# Fitting a minibinder to a DUF4440 domain-containing protein

The binder covers a helix near the start of its target, a DUF4440 domain-containing protein from Paludibacterium, along with neighboring strands. This surface combines hydrophobic side chains with many acidic ones.

Target sequence: MNRFIDTATCDILDLHELVETWVRGAPGAPPVDMEKFLAHFHPEFVMISPAGRRQGREVLAHTIVDAINQRSELDIDIVDLELVHATADVAIFTYEEQRRTQHQFRRRISTATFIRDGEGKPLLRHLQETWIED

Starting binder, 68 residues: MRGSELLEAFRELLRQRDPEFFNSELRALARKLIKAMENGDDDIDEEEIIKLMVEFYRLYKRARRRAQ

Modelled complex:
């Protein structure tokens, strides 16, 4: 692994793709590997939901599990992904997450903070999401 | 998926010769991304790399859904 920032960028995109795939739930979809998903998160990961609640890895996992197969037409797009600040061991991004279903379009803006572990792997340490209201 | 796994996925996609999946624009983008990720600071700054990743991911996702 040669680039901390590049890997963190890929993780943002890939983690959202995984969630989209699981929430859509196609017949014959591969089993959900939550352990592999959560391996991208720091053990002390905290997110602040749009409702202002602090949630850890386990609450996030439960939220995803409850959403599995629930929105077969869900389409998640990441736009305006920007690196706000970085050091050798910390990277801070902002991005907009657009979520579409047959009946709804919602957007939220997020700040994501990654820290680099001892092997150079980015771990998502903090995430804050805010709904964009029209 | 970790970034090293995504880099390997990009390389595998380039080895596949599915024309529906890999038009010339998508192949050029993938090669540019792989070069940037392997070499780091050659000719592409980090903000350009991020934009290329987002665009490649969007195109790859659409191609994958059409194949399903």
């Amino acid at each position: 692994m040669n680039r901390f920032i590049d890997t963190a960028t890929c993780d943002i995109l890939d983690l959202h793709e995984l969630v989209e795939t699981w929430v859509r739930g196609a017949p014959g979809a591969p089993p959900v590997d939550m352990e592999k998903f959560l391996a991208h998160f720091h053990p002390e990961f905290v997110m602040i939901s749009p409702a202002g609640r602090r949630q850890g890895r386990e609450v996030l996992a439960h939220t995803i599990v409850d959403a599995i197969n629930q929105r077969s037409e869900l389409d998640i797009d990441i736009v305006d992904l920007e690196l706000v600040h970085a050091t050798a061991d910390v990277a801070i991004f902002t991005y907009e997450e657009q979520r579409r279903t047959q009946h709804q379009f919602r957007r939220r803006i997020s700040t994501a903070t990654f820290i680099r572990d001892g092997e150079g792997k980015p771990l998502l340490r903090h995430l804050q999401e805010t709904w964009i209201e029209d | 998926m970790r970034g090293s796994e995504l880099l390997e996925a990009f390389r595998e996609l380039l080895r596949q010769r599915d024309p529906e999946f890999f038009n010339s624009e998508l192949r050029a983008l993938a090669r540019k991304l792989i070069k940037a990720m392997e070499n780091g600071d050659d000719d592409i700054d980090e903000e350009e790399i991020i934009k290329l990743m987002v665009e490649f991911y969007r195109l790859y996702k659409r191609a994958r859904r059409r194949a399903q």

The structures here are computed models, so every effect on binding is a prediction rather than a measurement. Each trial mutates the template, meaning the best binder so far, and is compared with it.

## Trial 1: Lys61Gln, Arg65Ile

On binder helix 3, Lys61 and Arg65 form salt bridges with target Glu20 and Asp75. Lys61 also reaches target Asp77 and the Ile76 backbone. What happens with glutamine and isoleucine in their places?

Prediction: Binding is predicted to weaken greatly, and no reliable pose emerges. Neutral side chains probably cannot replace the attraction to this acidic patch.

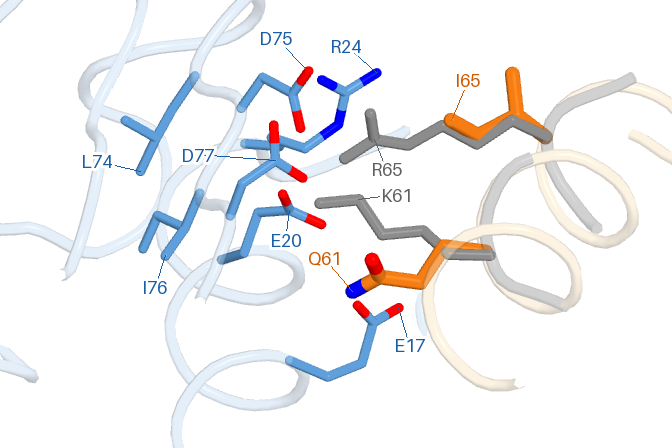
Lys61Gln and Arg65Ile are overlaid on the template's pose near target Glu20, Asp75 and Asp77, with old side chains gray, new ones orange and target residues blue. In every panel, a dashed line is a polar contact in that particular model; the discussion ignores those that don't recur across predictions.

## Trial 2: Glu46Phe, Tyr57Phe, Arg65Gln

Along binder helix 3, Glu46 lies near target Asp6, Tyr57 hydrogen-bonds to target Asp14, and Arg65 pairs with the acidic patch. How do two phenylalanines and a glutamine fare?

Prediction: They are expected to reduce affinity sharply, leaving the binder's placement uncertain. Losing the tyrosine hydroxyl or the arginine charge could be responsible.

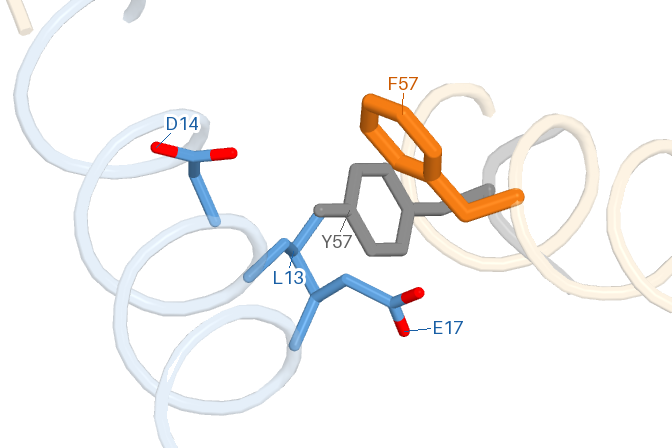
Tyr57Phe is overlaid on the template's pose beside target Leu13, Asp14 and Glu17.

## Trial 3: Arg2Asn, Glu5Ile, Lys61Tyr, Arg64Leu

Binder Arg2 rests against target His40, Glu5 has no lasting contact, Lys61 faces the acidic patch, and Arg64 pairs with target Glu17. What if all become neutral?

Prediction: The set is predicted to weaken binding severely, with no dependable pose. Lost salt bridges at binder positions 61 and 64 are a plausible cause.

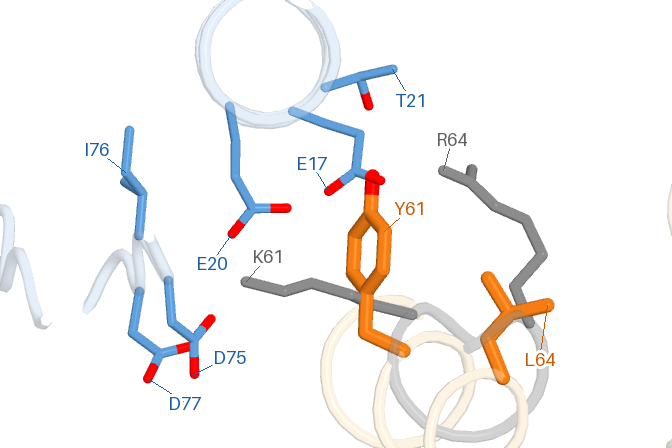
Lys61Tyr and Arg64Leu are overlaid on the template's pose near target Glu17, Glu20 and Asp75.

## Trial 4: Glu38Leu, Ile49Ala, Arg64Gln

Binder Glu38, on helix 2, has no regular target partner, Ile49 grazes target Asp6, and Arg64 pairs with target Glu17. What follows from replacing them?

Prediction: Affinity is expected to fall steeply, and the binder cannot be placed reliably. The missing salt bridge may matter, though the other mutations could disturb the binder's fold.

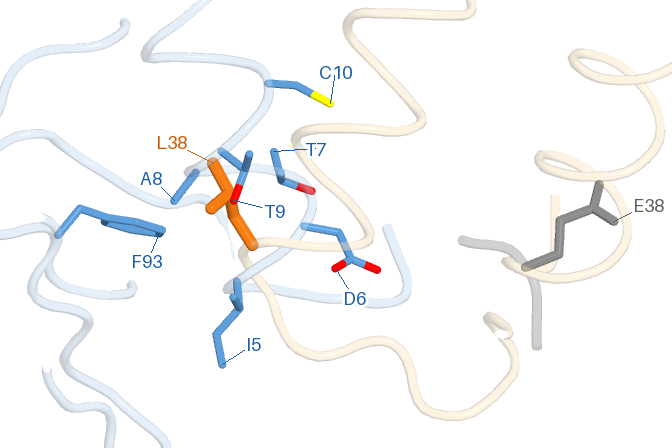
Glu38Leu is overlaid on the template's pose, with target Ile5, Asp6 and Thr9 drawn.

## Trial 5: Met1Ile, Glu38Gln, Asp41Asn, Lys61Leu

The backbone of binder Met1 hydrogen-bonds to target Asp14, Glu38 and Asp41 lack consistent contacts, and Lys61 meets the acidic patch. What do these mutations do?

Prediction: They are predicted to weaken binding greatly and yield no trustworthy pose. One likely reason is that leucine offers the target's carboxylates neither charge nor side-chain hydrogen bonds.

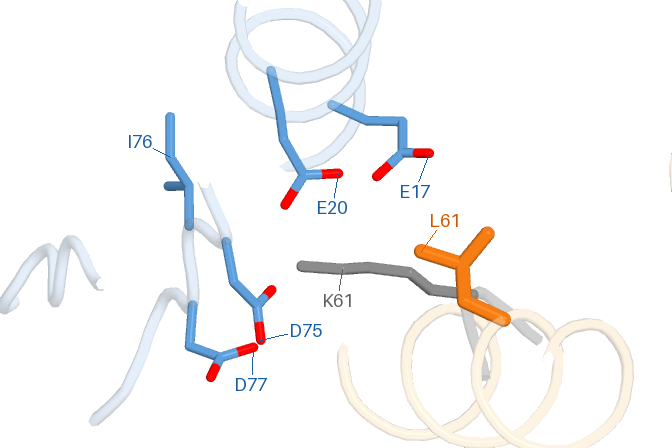
Lys61Leu is overlaid on the template's pose near target Glu20, Asp75 and Asp77.

## Trial 6: Glu5Leu, Lys61Leu

Binder Glu5, on helix 1, has no lasting target contact, while Lys61 sits among target carboxylates. What if both become leucine?

Prediction: The pair is expected to reduce affinity sharply, with the pose unresolved. Every Lys61 replacement so far shares this outcome, suggesting that its charge matters, although it never changes alone.

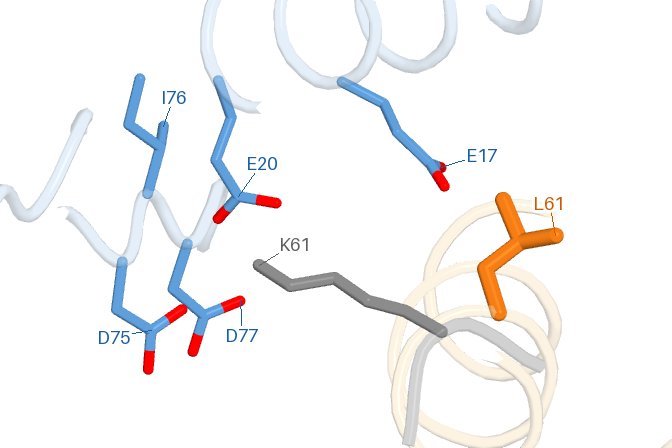
Lys61Leu is shown with target Glu20, Asp75, Ile76 and Asp77.

## Trial 7: Gly3Val, Glu46Gln, Ile49Val

Binder Gly3 brushes target Thr7, while Glu46 and Ile49 lie near target Asp6. How do two valines and a glutamine affect binding?

Prediction: Affinity is expected to stay about the same, so the template stands. Binder Val3 leans on target Thr7, Gln46 contacts target Ile5 and hydrogen-bonds to Asp6, and Val49 still only grazes the target. These added contacts bring no clear net benefit.

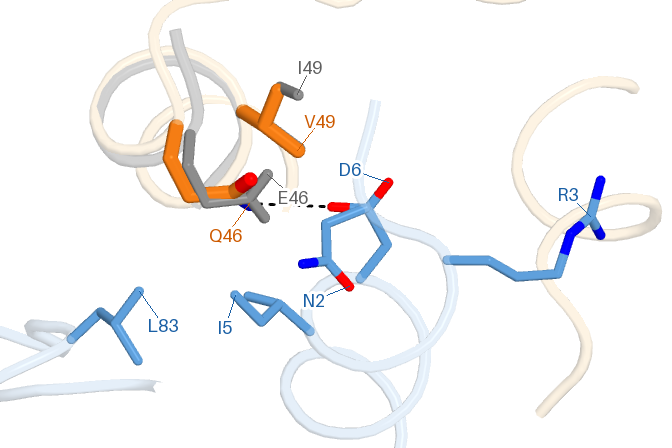
Glu46Gln and Ile49Val are shown near target Ile5, Asp6 and Leu83.

## Trial 8: Ser4Asp, Arg17Asn

Neither Ser4, on binder helix 1, nor Arg17, in a binder loop, touches the target consistently. What do aspartate and asparagine change?

Prediction: The pair is predicted to strengthen binding, and both enter the template. Binder Asp4 lightly touches target Arg3, while Asn17 finds no partner. Binder Leu6 gains packing against target Asp6 and Thr7, and Tyr57 against target Cys10. Aspartate may attract the arginine or stabilize the start of its own helix, but its effect is not isolated.

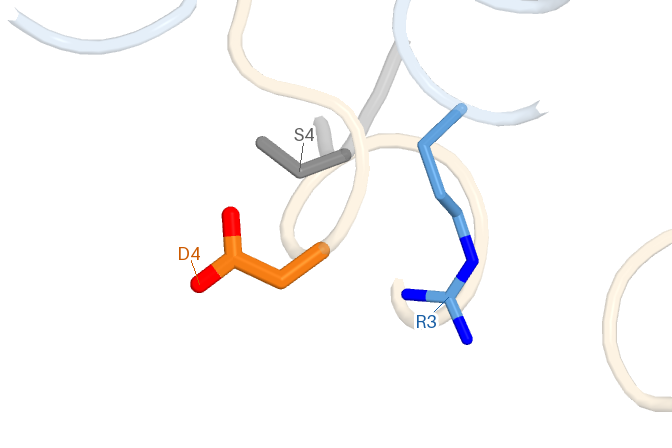
Ser4Asp is shown near target Arg3, with the old binder overlaid on the new pose.

## Trial 9: Met1Phe, Glu46Asp, Met53Phe

Binder Met1 skims the target, Glu46 neighbors target Asp6, and Met53 nestles against target Thr9, Cys10 and Leu13. What comes of two aromatic rings and a shorter acid?

Prediction: Binding is predicted to weaken. Binder Phe1 holds no lasting contact, Asp46 grazes target Asn2, Phe53 loses target Thr9, and Leu6 loses target Thr7. Flexible methionine may fit against the target helix better than a rigid ring.

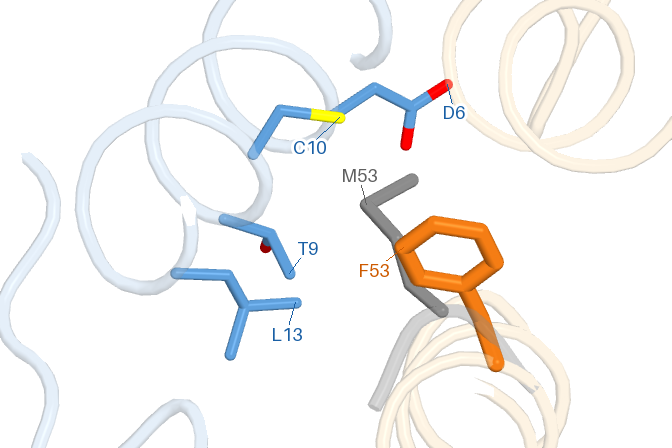
Met53Phe is shown with target Asp6, Thr9, Cys10 and Leu13.

## Trial 10: Gly3Tyr, Leu6Ser, Tyr57Trp, Lys61Ile

Binder Gly3 brushes target Arg3 and Thr7, Leu6 and Tyr57 both touch target Cys10, and Lys61 engages the acidic patch. How does replacing them turn out?

Prediction: The mutations are expected to reduce affinity greatly, with no credible pose. This fits the other Lys61 replacements, though altered packing could contribute.

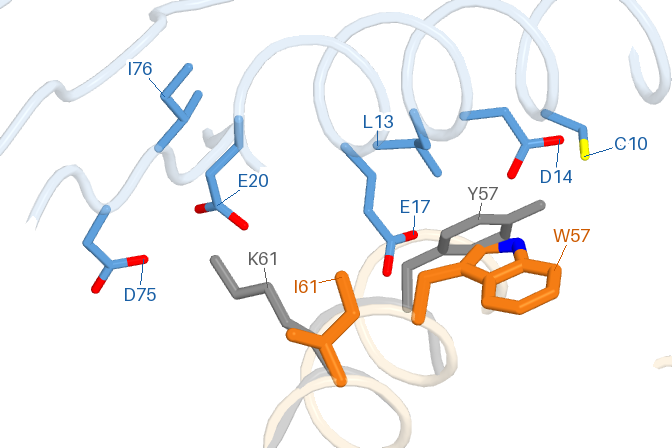
Tyr57Trp and Lys61Ile are overlaid on the template's pose near target Asp14, Glu20 and Asp75.

## Trial 11: Leu6Ala, Tyr57Trp

Binder Leu6 covers target Asp6, Thr7 and Cys10. Binder Tyr57 lies against target Cys10, Leu13 and Asp14, hydrogen-bonding to the last. What if the leucine shrinks and the ring grows?

Prediction: The pair is predicted to weaken binding. Binder Ala6 keeps only target Cys10, and Trp57 shifts its hydrogen bond to target Glu17. Either change might outweigh the contacts that binder Met1 gains with target Asp14 and His40.

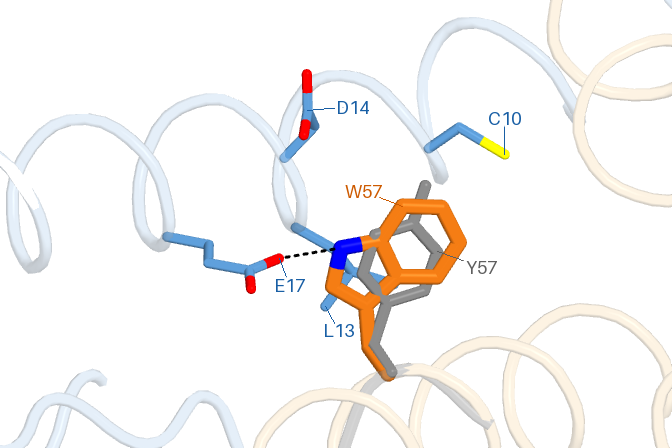
Tyr57Trp is shown with target Cys10, Leu13, Asp14 and Glu17.

## Trial 12: Ile50Leu, Arg64Asn

Binder Ile50 sits against target Thr9 and Leu81, and Arg64 pairs with target Glu17. How do leucine and asparagine compare?

Prediction: They are expected to reduce affinity severely, leaving the pose undetermined. Short, neutral asparagine cannot keep the salt bridge, a likely cost, though leucine's different branching may also matter.

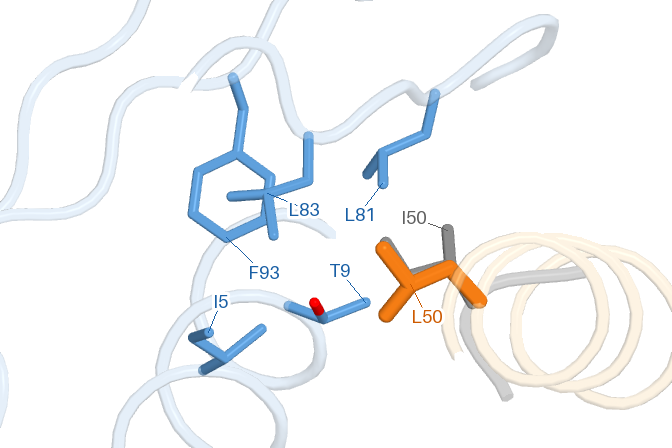
Ile50Leu is shown with target Thr9, Leu81 and Leu83.

## Trial 13: Gly3Pro, Glu46Gln

Binder Gly3, at the start of helix 1, lightly touches target Arg3 and Thr7. Binder Glu46 sits near the like charge of target Asp6. What do proline and glutamine do?

Prediction: They are expected to enhance affinity, and both are carried forward. Binder Pro3 meets target Arg3, Thr7, Lys121 and Pro122, while Gln46 contacts target Ile5 and hydrogen-bonds to Asp6. Glutamine probably relieves repulsion, but it brings no net gain with its partners in trial 7, so proline's packing and rigidity may contribute.

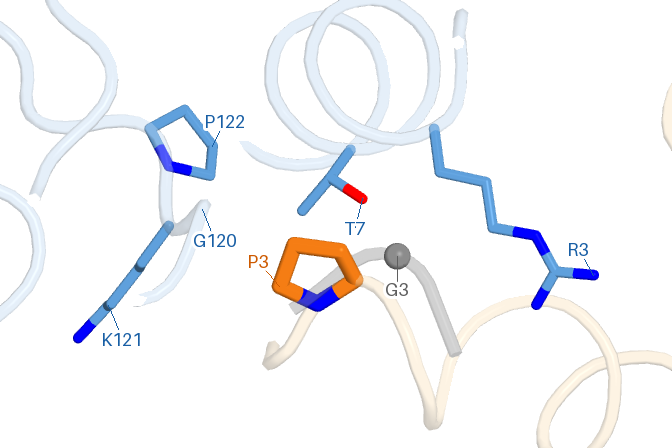
Gly3Pro is shown with target Arg3, Thr7, Lys121 and Pro122.

## Trial 14: Phe10Met, Leu29Val, Glu47Asn

Binder Phe10 just reaches target Cys10, while Leu29 on helix 2 and Glu47 on helix 3 lack regular target partners. What results from mutating them?

Prediction: The set is predicted to strengthen binding and joins the template. Binder Asn47 rests on target Glu82 and hydrogen-bonds to the Leu83 backbone, while binder Met10 and Val29 hold no lasting contacts. Other contacts shift, with binder Pro3 trading target Arg3 and Lys121 for Asp6. A neutral amide plausibly suits this acidic strand better than glutamate does, though the other mutations may help indirectly.

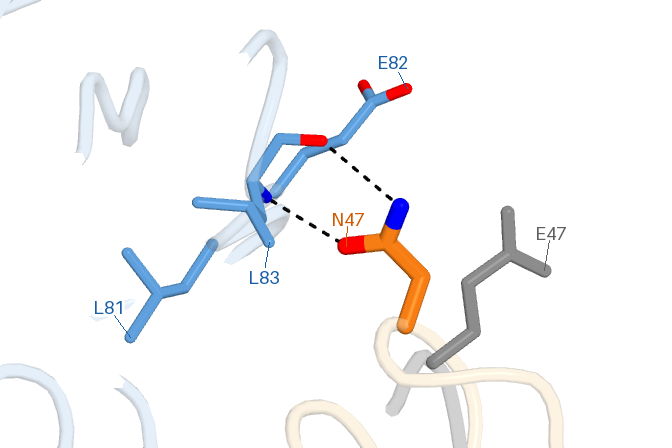
Glu47Asn is shown with target Leu81, Glu82 and Leu83.

## Trial 15: Pro3Glu, Asp4Lys

Binder Pro3 lies against target Asp6 and Thr7, and Asp4 now forms a salt bridge with target Arg3. What if they become glutamate and lysine?

Prediction: This is expected to reduce affinity. Binder Glu3 presses a negative charge against target Asp6, and Lys4 loses the salt bridge. Both charges appear mismatched to their surroundings.

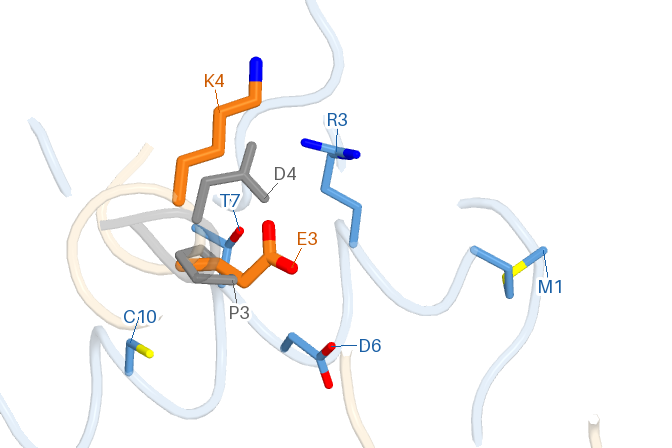
Pro3Glu and Asp4Lys are shown with target Arg3, Asp6 and Thr7.

## Trial 16: Asp4Glu, Arg62Ala

Binder Asp4 pairs with target Arg3, while Arg62 on helix 3 has no consistent contact. What follows from lengthening one and trimming the other?

Prediction: Binding is predicted to remain essentially unchanged, and the template stays. Binder Glu4 preserves the salt bridge, suggesting that charge matters more than length here. Binder Arg62 seems dispensable.

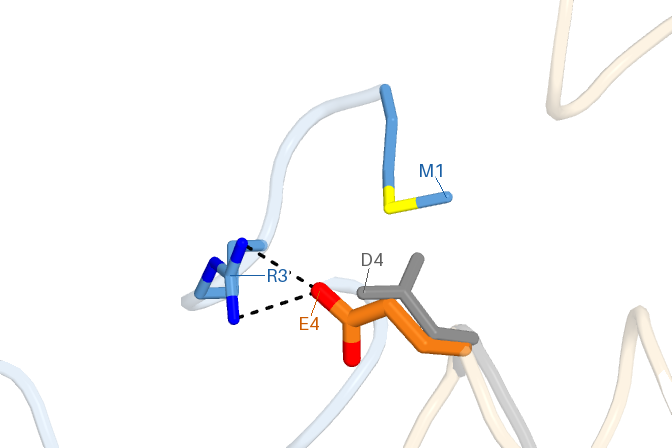
Asp4Glu is shown with target Met1 and Arg3.

## Trial 17: Ala9Val, Asn23Thr, Ser24Pro, Ile44Val

Binder Ala9 lies on helix 1, Ser24 on helix 2, and Asn23 and Ile44 in loops. None touches the target steadily. What does changing them do?

Prediction: The mutations are expected to enhance affinity and pass into the template. None gains a target partner, although binder Lys61 now leans on target Glu17 and Gln46 loses a contact with target Leu83. The contacts do not clearly explain the gain, which might reflect a steadier binder fold.

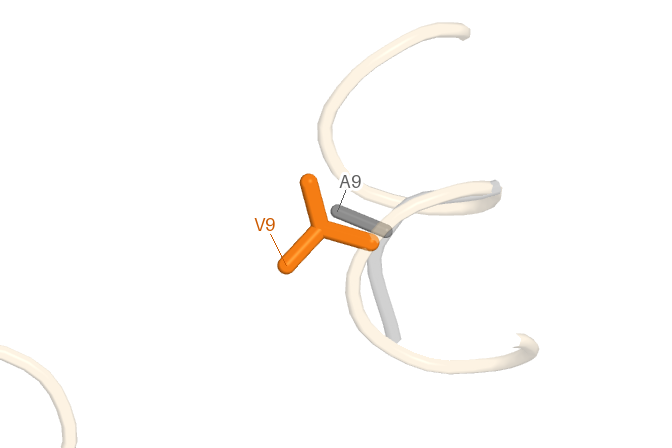
Ala9Val is shown, with no target residue near enough to draw.

## Trial 18: Pro3Val, Gln46Glu, Arg64Lys

Binder Pro3 covers target Asp6, Thr7 and Cys10, Gln46 hydrogen-bonds to target Asp6, and Arg64 pairs with target Glu17. How do valine, glutamate and lysine fare?

Prediction: They are predicted to weaken binding. Binder Val3 misses target Cys10, while Lys64 keeps the salt bridge. Binder Glu46 touches target Ile5 and Leu83 but swaps its hydrogen bond for a like charge beside target Asp6. Renewed repulsion and the loss of proline are plausible causes.

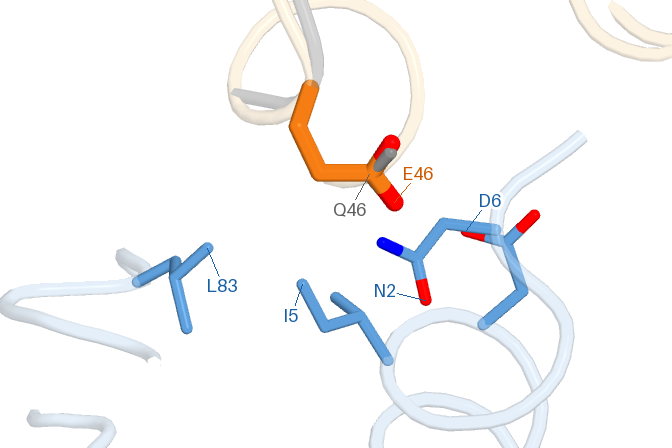
Gln46Glu is shown with target Ile5, Asp6 and Leu83.

## The resulting design

The best design comes from trial 17 and is predicted to bind far more strongly than the starting binder. It carries Gly3Pro, Ser4Asp, Ala9Val, Phe10Met, Arg17Asn, Asn23Thr, Ser24Pro, Leu29Val, Ile44Val, Glu46Gln and Glu47Asn.

Final sequence: MRPDELLEVMRELLRQNDPEFFTPELRAVARKLIKAMENGDDDVDQNEIIKLMVEFYRLYKRARRRAQ

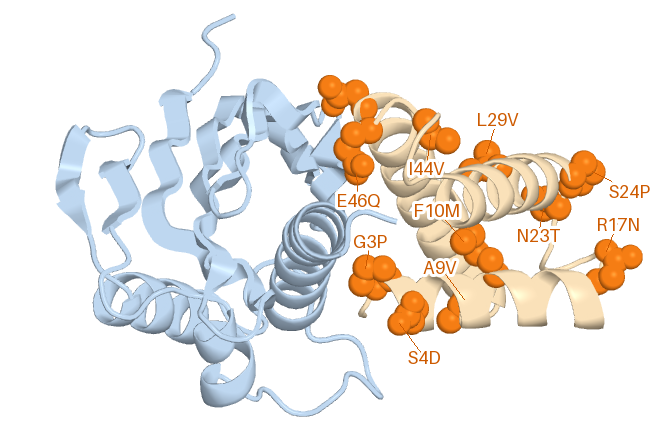
The whole complex shows the target in pale blue and the binder in pale orange, with side chains that differ from the start as orange spheres.

## What this target wants from a binder

The predictions favor a binder whose helix 3 carries most of the interface, although the mutations come in groups and individual roles remain inferences. At one end, positive side chains at binder positions 61, 64 and 65 meet target Glu17, Glu20, Asp75 and Asp77. In the middle, hydrophobic Ile50, Met53 and Val54 cover target Thr9, Leu13, Leu81 and Leu83, while binder Tyr57 hydrogen-bonds to target Asp14. At the other end, neutral amides at positions 46 and 47 hydrogen-bond to target Asp6 and the Leu83 backbone. On binder helix 1, the favored arrangement is proline at position 3, an acid at 4 facing target Arg3, and leucine at 6.

Above all, the predictions argue against neutralizing binder positions 61, 64 or 65, since every variant that does so is expected to bind far more weakly. They also disfavor acids beside target Asp6 and, more tentatively, lysine at binder position 4, phenylalanine at 53 and tryptophan at 57.